Researcher: The target is SML, an L-rhamnose-binding lectin from Scomberomorus niphonius: AVPTETTTTCDGNHVHRLSCDIGVISVQTALYGREDSETCIEGKSLQQISNTECSLLGAVDVLKSRCDGKKVCELSTNIFRPSDPCSDTYKYLQTKYNCFPAIYLVTCEHSVAHLHCDVGQVISVYNADYGRNDHTTCSYERVPSQIQNRDCSNPTSKVAESCSGKNNCTIEASNLVFGDPCVGIYKYLEVAYVCQYPSIV

The starting binder is this nanobody: QVQLQESGGGLVQAGGSLRLSCAASGYDFIFLVMGWYRQAPGKEREFVAAIIFRTTTKYADSVKGRFTISRDNAKNTVYLQMNSLKPEDTAVYYCAARELFGPDRPLYWGQGTQVTVSS

A model of the two together, with the target as the first chain:
Amino acid sequence: AVPTETTTTCDGNHVHRLSCDIGVISVQTALYGREDSETCIEGKSLQQISNTECSLLGAVDVLKSRCDGKKVCELSTNIFRPSDPCSDTYKYLQTKYNCFPAIYLVTCEHSVAHLHCDVGQVISVYNADYGRNDHTTCSYERVPSQIQNRDCSNPTSKVAESCSGKNNCTIEASNLVFGDPCVGIYKYLEVAYVCQYPSIV
Amino acid sequence: QVQLQESGGGLVQAGGSLRLSCAASGYDFIFLVMGWYRQAPGKEREFVAAIIFRTTTKYADSVKGRFTISRDNAKNTVYLQMNSLKPEDTAVYYCAARELFGPDRPLYWGQGTQVTVSS
Repeated sequence: AVPTETTTTCDGNHVHRLSCDIGVISVQTALYGREDSETCIEGKSLQQISNTECSLLGAVDVLKSRCDGKKVCELSTNIFRPSDPCSDTYKYLQTKYNCFPAIYLVTCEHSVAHLHCDVGQVISVYNADYGRNDHTTCSYERVPSQIQNRDCSNPTSKVAESCSGKNNCTIEASNLVFGDPCVGIYKYLEVAYVCQYPSIV
Repeated sequence: QVQLQESGGGLVQAGGSLRLSCAASGYDFIFLVMGWYRQAPGKEREFVAAIIFRTTTKYADSVKGRFTISRDNAKNTVYLQMNSLKPEDTAVYYCAARELFGPDRPLYWGQGTQVTVSS
């Protein structure tokens, strides 16, 4: 079994961080709200922590969209503020995730991604994103304006459509293939995939 | 421990359509290879379709082009959309799941749901 990791971040414009040393992120659950009176309670009144039936519908979908298939995922708790599920309750963001043993591949814009498996195995694409979510990946000789926007997320099914079921596959990391989610930003393609023998259930 | 619950079976006229559903619990759904098997009276259980992640699919030749497997990872549910049904598609349809990783990769079965296609 793949062990579950948990990260909890108290509300207040804090960075919520998921990371995998080995493998890639697979989000299981996410709570933005409050489900107990023991988490993130320092300095809070009983009124602020007493509502334990506070949760934002769809928080898990946001976490999955942003973090699945990546090695590191950081986001601010503020992204949920516009959809506040319970005023006057002090909230926290708690995410449970696995580090999924997949091959992780990064391909800078204008380069070609090469997916491949050993003889007899086929590619199964877990997730792909063509965008930018940090300042350091594919940043060689880029000017600051090309890398400053790190909230450029563009999940895509095109890598799976082109590559799943094949032993070898190439796909260009380009705006022509994936569209341009962030004009003027130097982008990269992140792919998480597995190799496995063709098998029946 | 994985638990599988099928629904959506029933009686349908030839040429009709039916959608089967299977809800999974007790394991991280994305790490399950999900599939469907069927068993007609007097015959061995046979493979119908399987799906890994969102789009990696495999179909038996007898259903290719007519059946579509899909999954909704938010609902931990796999679907089998069956179009252009024929009397020979009559069978008990079983949801199946196999762990993608780990030792032994255990295989799990649902209880089955009856599909009957009348001429």

Numbering each chain sequentially, without an antibody scheme, how does it sit?

Modeller: The structures and binding effects, however plausible, are computed rather than measured. In CDR1, Asp28 hydrogen-bonds to target Gln28 and Asn98, while Ile30 and Phe31 rest against target Tyr126 and Phe100 respectively. CDR2 covers the strand around target Ser124, and CDR3's Leu100 and Phe101 meet target Phe100. Framework Tyr37 and Phe47 touch the target's tail at Val201 and Ile200.

Researcher: With that as the template, what does F53L in CDR2 do?

Modeller: Predicted binding is essentially unchanged, so the template stays. Phe53 lies on a largely hydrophobic patch of target Phe100, Ser124, Val125, Tyr126 and Val194. Leucine may suit it too, though its placement is uncertain.

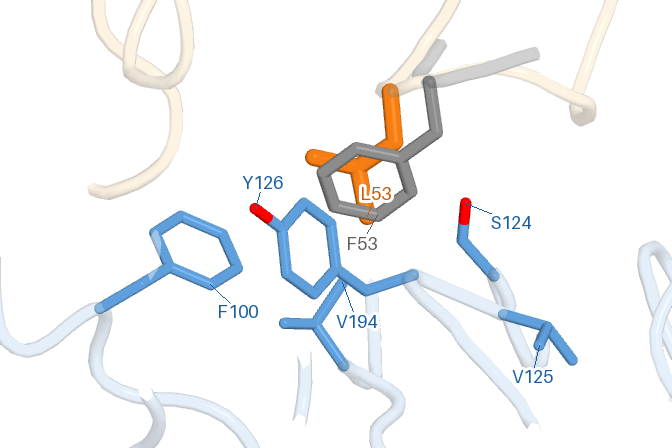
F53L beside target Phe100, Tyr126 and Val194, with the old side chain gray, the new orange and target residues blue. In every panel, a dashed line is a polar contact in that particular model; only those that persist from model to model count as bonds in the text.

Researcher: And F53M together with D28S?

Modeller: Predicted affinity decreases. Serine may be too short for Asp28's hydrogen bonds, and flexible methionine may replace the ring poorly. The candidate has no reliable structure, and neither substitution can be blamed alone.

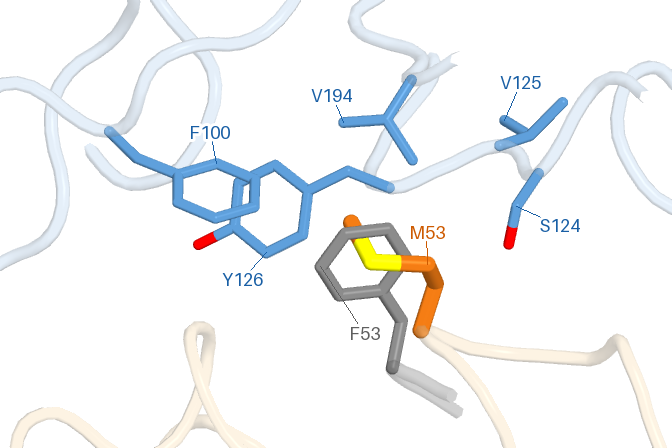
F53M among target Phe100, Val125, Tyr126 and Val194.

Researcher: What about T56H in CDR2?

Modeller: Predicted binding is improved, and this becomes the template. Threonine touches target Ser124 and hydrogen-bonds to Ser164. Histidine touches both, moves the bond to Ser124 and reaches target Gly165. Binder Arg98 also gains a bond to target Gln196, so the benefit may be partly indirect.

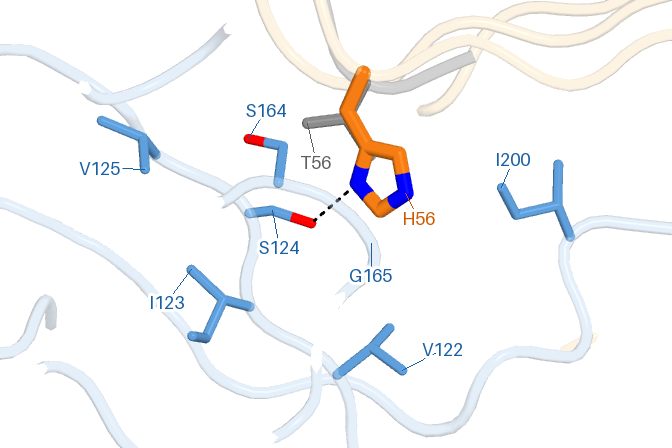
T56H near target Ser124, Ser164 and Gly165.

Researcher: Then R98Q, in CDR3?

Modeller: Predicted affinity holds level, and Arg98 stays. Glutamine trades the bond to target Gln196 for contact with Ile200. Binder Val33 and Ile52 gain contacts while Leu100 loses its own, which may even out.

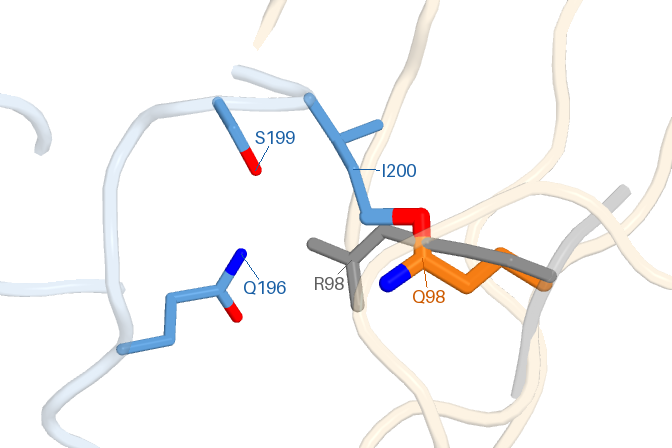
R98Q beside target Gln196, Ser199 and Ile200.

Researcher: How does L100V fare in the same loop?

Modeller: Predicted affinity increases slightly, so Val100 enters the template. The smaller residue gives up packing against target Phe100 and Gln196 but keeps its backbone bond to Gln196, and binder Phe31 picks up target Ser26. These contacts don't clearly explain the gain.

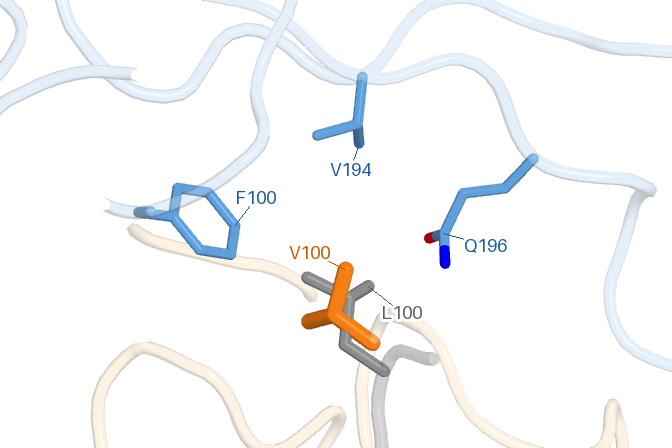
L100V near target Phe100, Val194 and Gln196.

Researcher: Suppose F31R in CDR1 comes with K58L in CDR2.

Modeller: Predicted binding is about the same, and neither is kept. Phe31 lies against target Ser26, Phe100 and Tyr126. Arginine instead touches target Val2 and Phe100 and hydrogen-bonds to Asn98 and the Cys99 backbone, perhaps offsetting the lost ring. Leu58 meets target Ile200, where lysine only grazes Ser199.

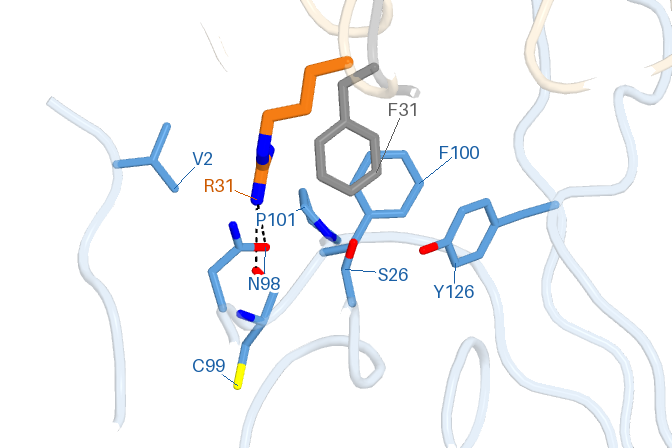
F31R among target Val2, Asn98, Cys99 and Phe100.

Researcher: What does F31Y do?

Modeller: Predicted binding is greatly reduced, so Phe31 remains. Tyrosine adds only a hydroxyl, which might be hard to accommodate among target Ser26, Phe100 and Tyr126. That is tentative, since the candidate cannot be placed with confidence.

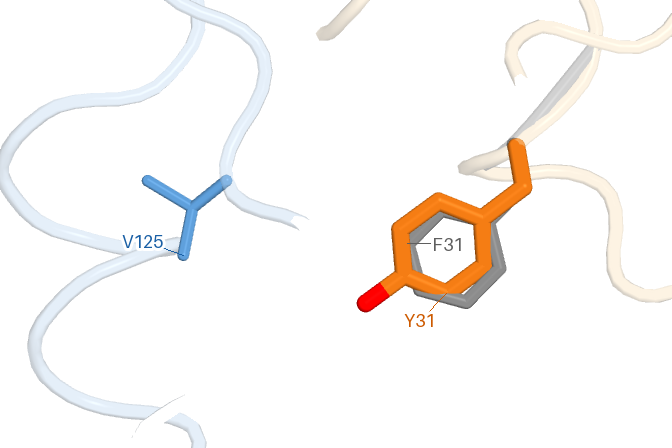
F31Y near target Val125, with the old binder laid onto the new pose.

Researcher: And I30N, next door?

Modeller: Predicted affinity hardly moves, leaving the template as it is. Asparagine keeps isoleucine's contact with target Tyr126 and adds a hydrogen bond to Ser26. Binder Phe31 loses that same serine, so one contact may simply replace another.

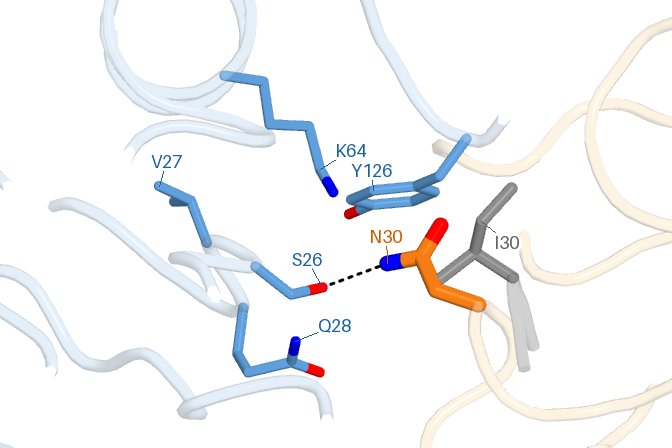
I30N beside target Ser26 and Tyr126.

Researcher: What about K58H with D104T in CDR3?

Modeller: The pair leaves predicted binding unchanged and is not carried forward. Both original residues only skim the target's tail. His58 now rests on target Ile200, and Thr104's backbone bonds to target Ser199. Contacts with a possibly mobile tail may be worth little.

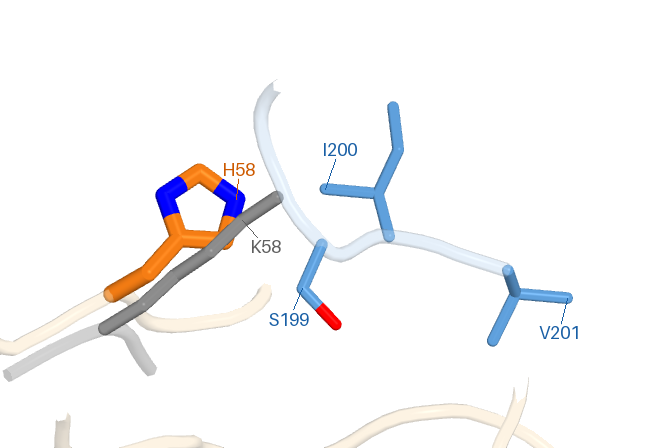
K58H near target Ser199, Ile200 and Val201.

Researcher: What happens with H56G?

Modeller: There is no real change in predicted affinity, and His56 stays. Glycine loses the bond to target Ser124 and the Gly165 contact, barely reaching Ser164. Binder Asp28 loses its bonds too, while Val33 and Tyr37 gain target Ile200. Those gains may compensate, or the earlier improvement may owe something to removing threonine.

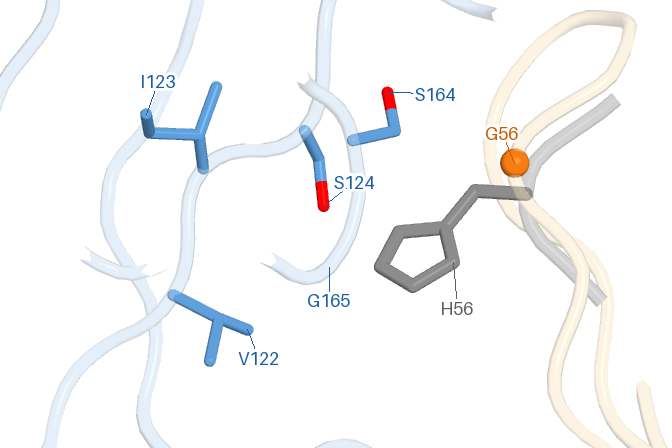
H56G beside target Ser124, Ser164 and Gly165.

Researcher: And F31Y combined with R54E in CDR2?

Modeller: Predicted affinity decreases sharply. In the template, Arg54 hydrogen-bonds to target Asn127 and Phe31 contacts the target's aromatic patch, but neither replacement can be reliably positioned. F31Y alone already causes a large drop, so the charge reversal's share is unknown.

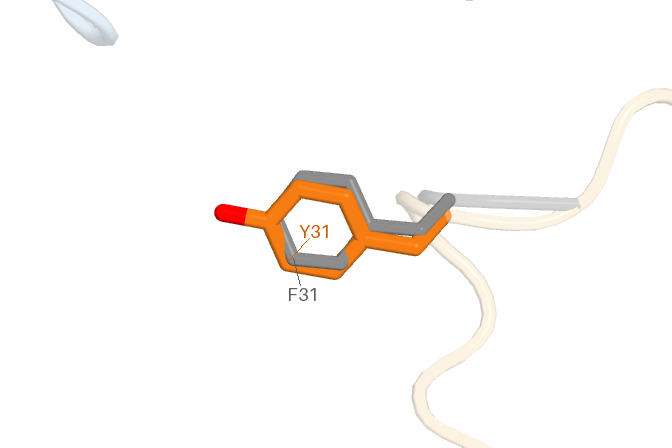
F31Y, with the old binder laid onto the new pose.

Researcher: What about R54N by itself?

Modeller: Predicted binding is reduced, so arginine stays. The bond to target Asn127 disappears, and asparagine finds no lasting partner. Binder Asp28 also loses its bond to target Asn98. Arginine's reach probably matters, and perhaps its charge.

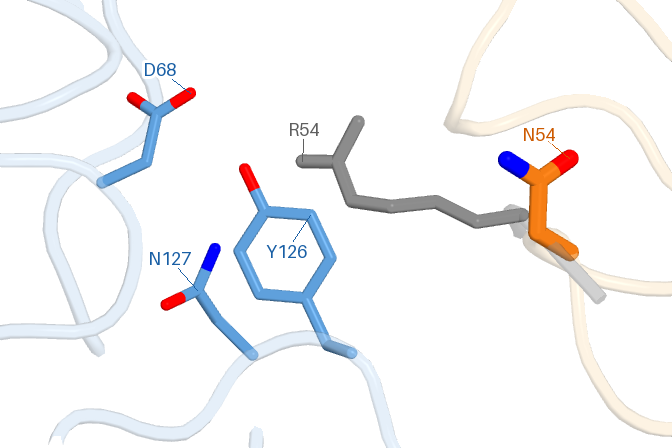
R54N near target Asp68, Tyr126 and Asn127.

Researcher: How does F31Y fare with V100I?

Modeller: Predicted binding is roughly unchanged, and the template stands. The nanobody sits differently: Tyr31 leaves the aromatic patch for target Ala160, and Ile100 loses the backbone bond to target Gln196, just brushing Ser124. This therefore says little about tyrosine's fit at the original site.

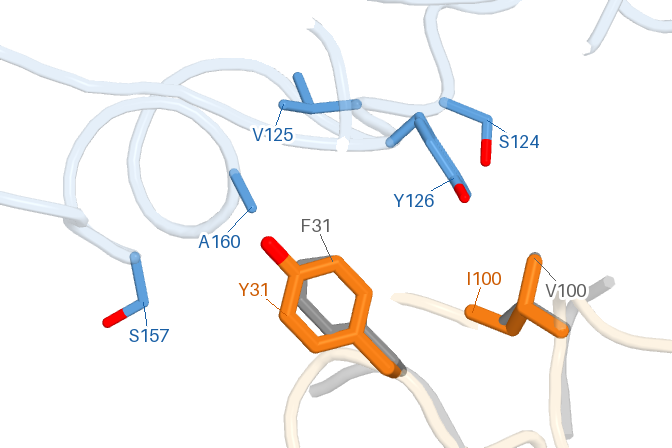
F31Y and V100I near target Ser124 and Ala160, with the old binder laid onto the new pose.

Researcher: And F31M?

Modeller: Predicted affinity is similar, and Phe31 is retained. Methionine keeps target Tyr126 but loses Ser26 and Phe100 as the nanobody shifts position. The contacts don't explain why that costs so little.

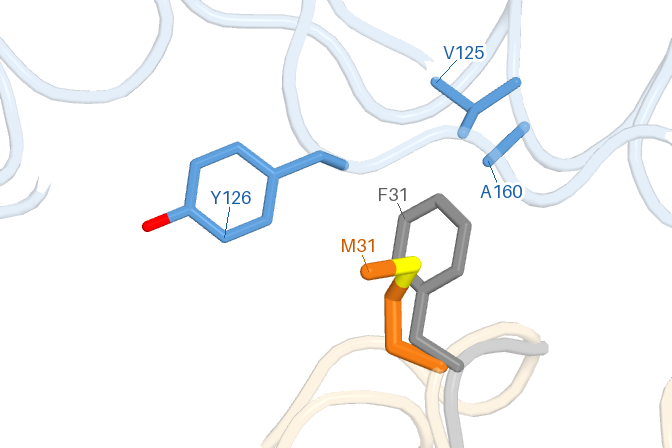
F31M near target Val125, Tyr126 and Ala160, with the old binder laid onto the new pose.

Researcher: What about F31W with V100L?

Modeller: Predicted binding is greatly improved, making this the template. Tryptophan keeps phenylalanine's contacts with target Ser26, Phe100 and Tyr126, extends to Val24 and hydrogen-bonds to Ser26. Its broad ring and NH seem suited to this aromatic patch with a polar edge. Leu100 packs against target Val194 and Gln196 in place of valine's backbone bond. Binder Asp28 gains a bond to target Ser26, and Arg54 one to the target's Tyr126 backbone. Since V100L restores the original leucine, only Trp31 separates this candidate from the earlier T56H template, which points to tryptophan as the source of the gain.

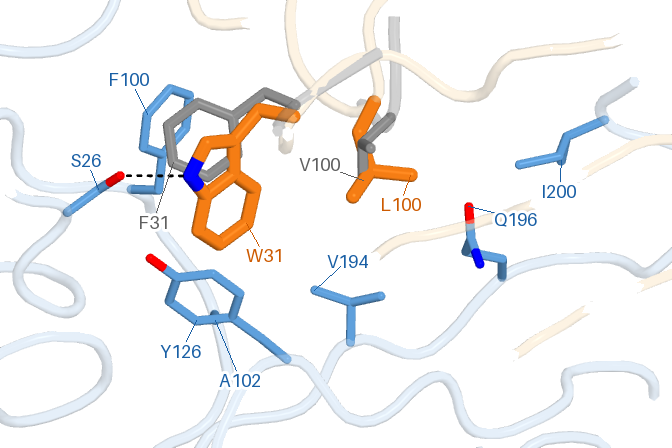
F31W and V100L among target Ser26, Phe100, Tyr126, Val194 and Gln196.

Researcher: Which design is best overall?

Modeller: That one, with predicted binding far above the start. It differs by F31W and T56H: QVQLQESGGGLVQAGGSLRLSCAASGYDFIWLVMGWYRQAPGKEREFVAAIIFRTHTKYADSVKGRFTISRDNAKNTVYLQMNSLKPEDTAVYYCAARELFGPDRPLYWGQGTQVTVSS

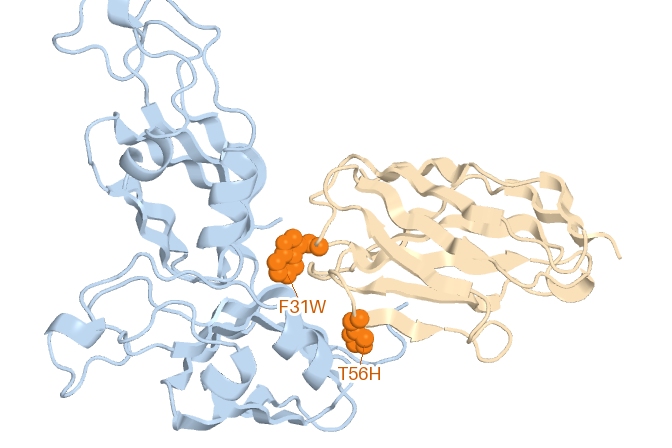
The final complex, with the target pale blue, the binder pale orange and side chains that differ from the start as orange spheres.

Researcher: So what does this target want from a binder?

Modeller: The predictions favor covering the target's Phe100 and Tyr126 surface, with hydrogen bonds around its rim. On the binder, that means tryptophan at 31, a hydrophobic phenylalanine or leucine at 53, and a long arginine at 54 reaching target Asn127. Histidine is favored over threonine at 56, though glycine does about as well. Binder Asp28 supplies hydrogen bonds, while Leu100 and Phe101 give nonpolar cover to target Val194.

The predictions disfavor tyrosine at 31 unless the nanobody finds another pose, shortening Arg54 to asparagine, and combining D28S with F53M. Candidates that add contacts with target Ile200 through positions 58 or 98 bring no predicted advantage.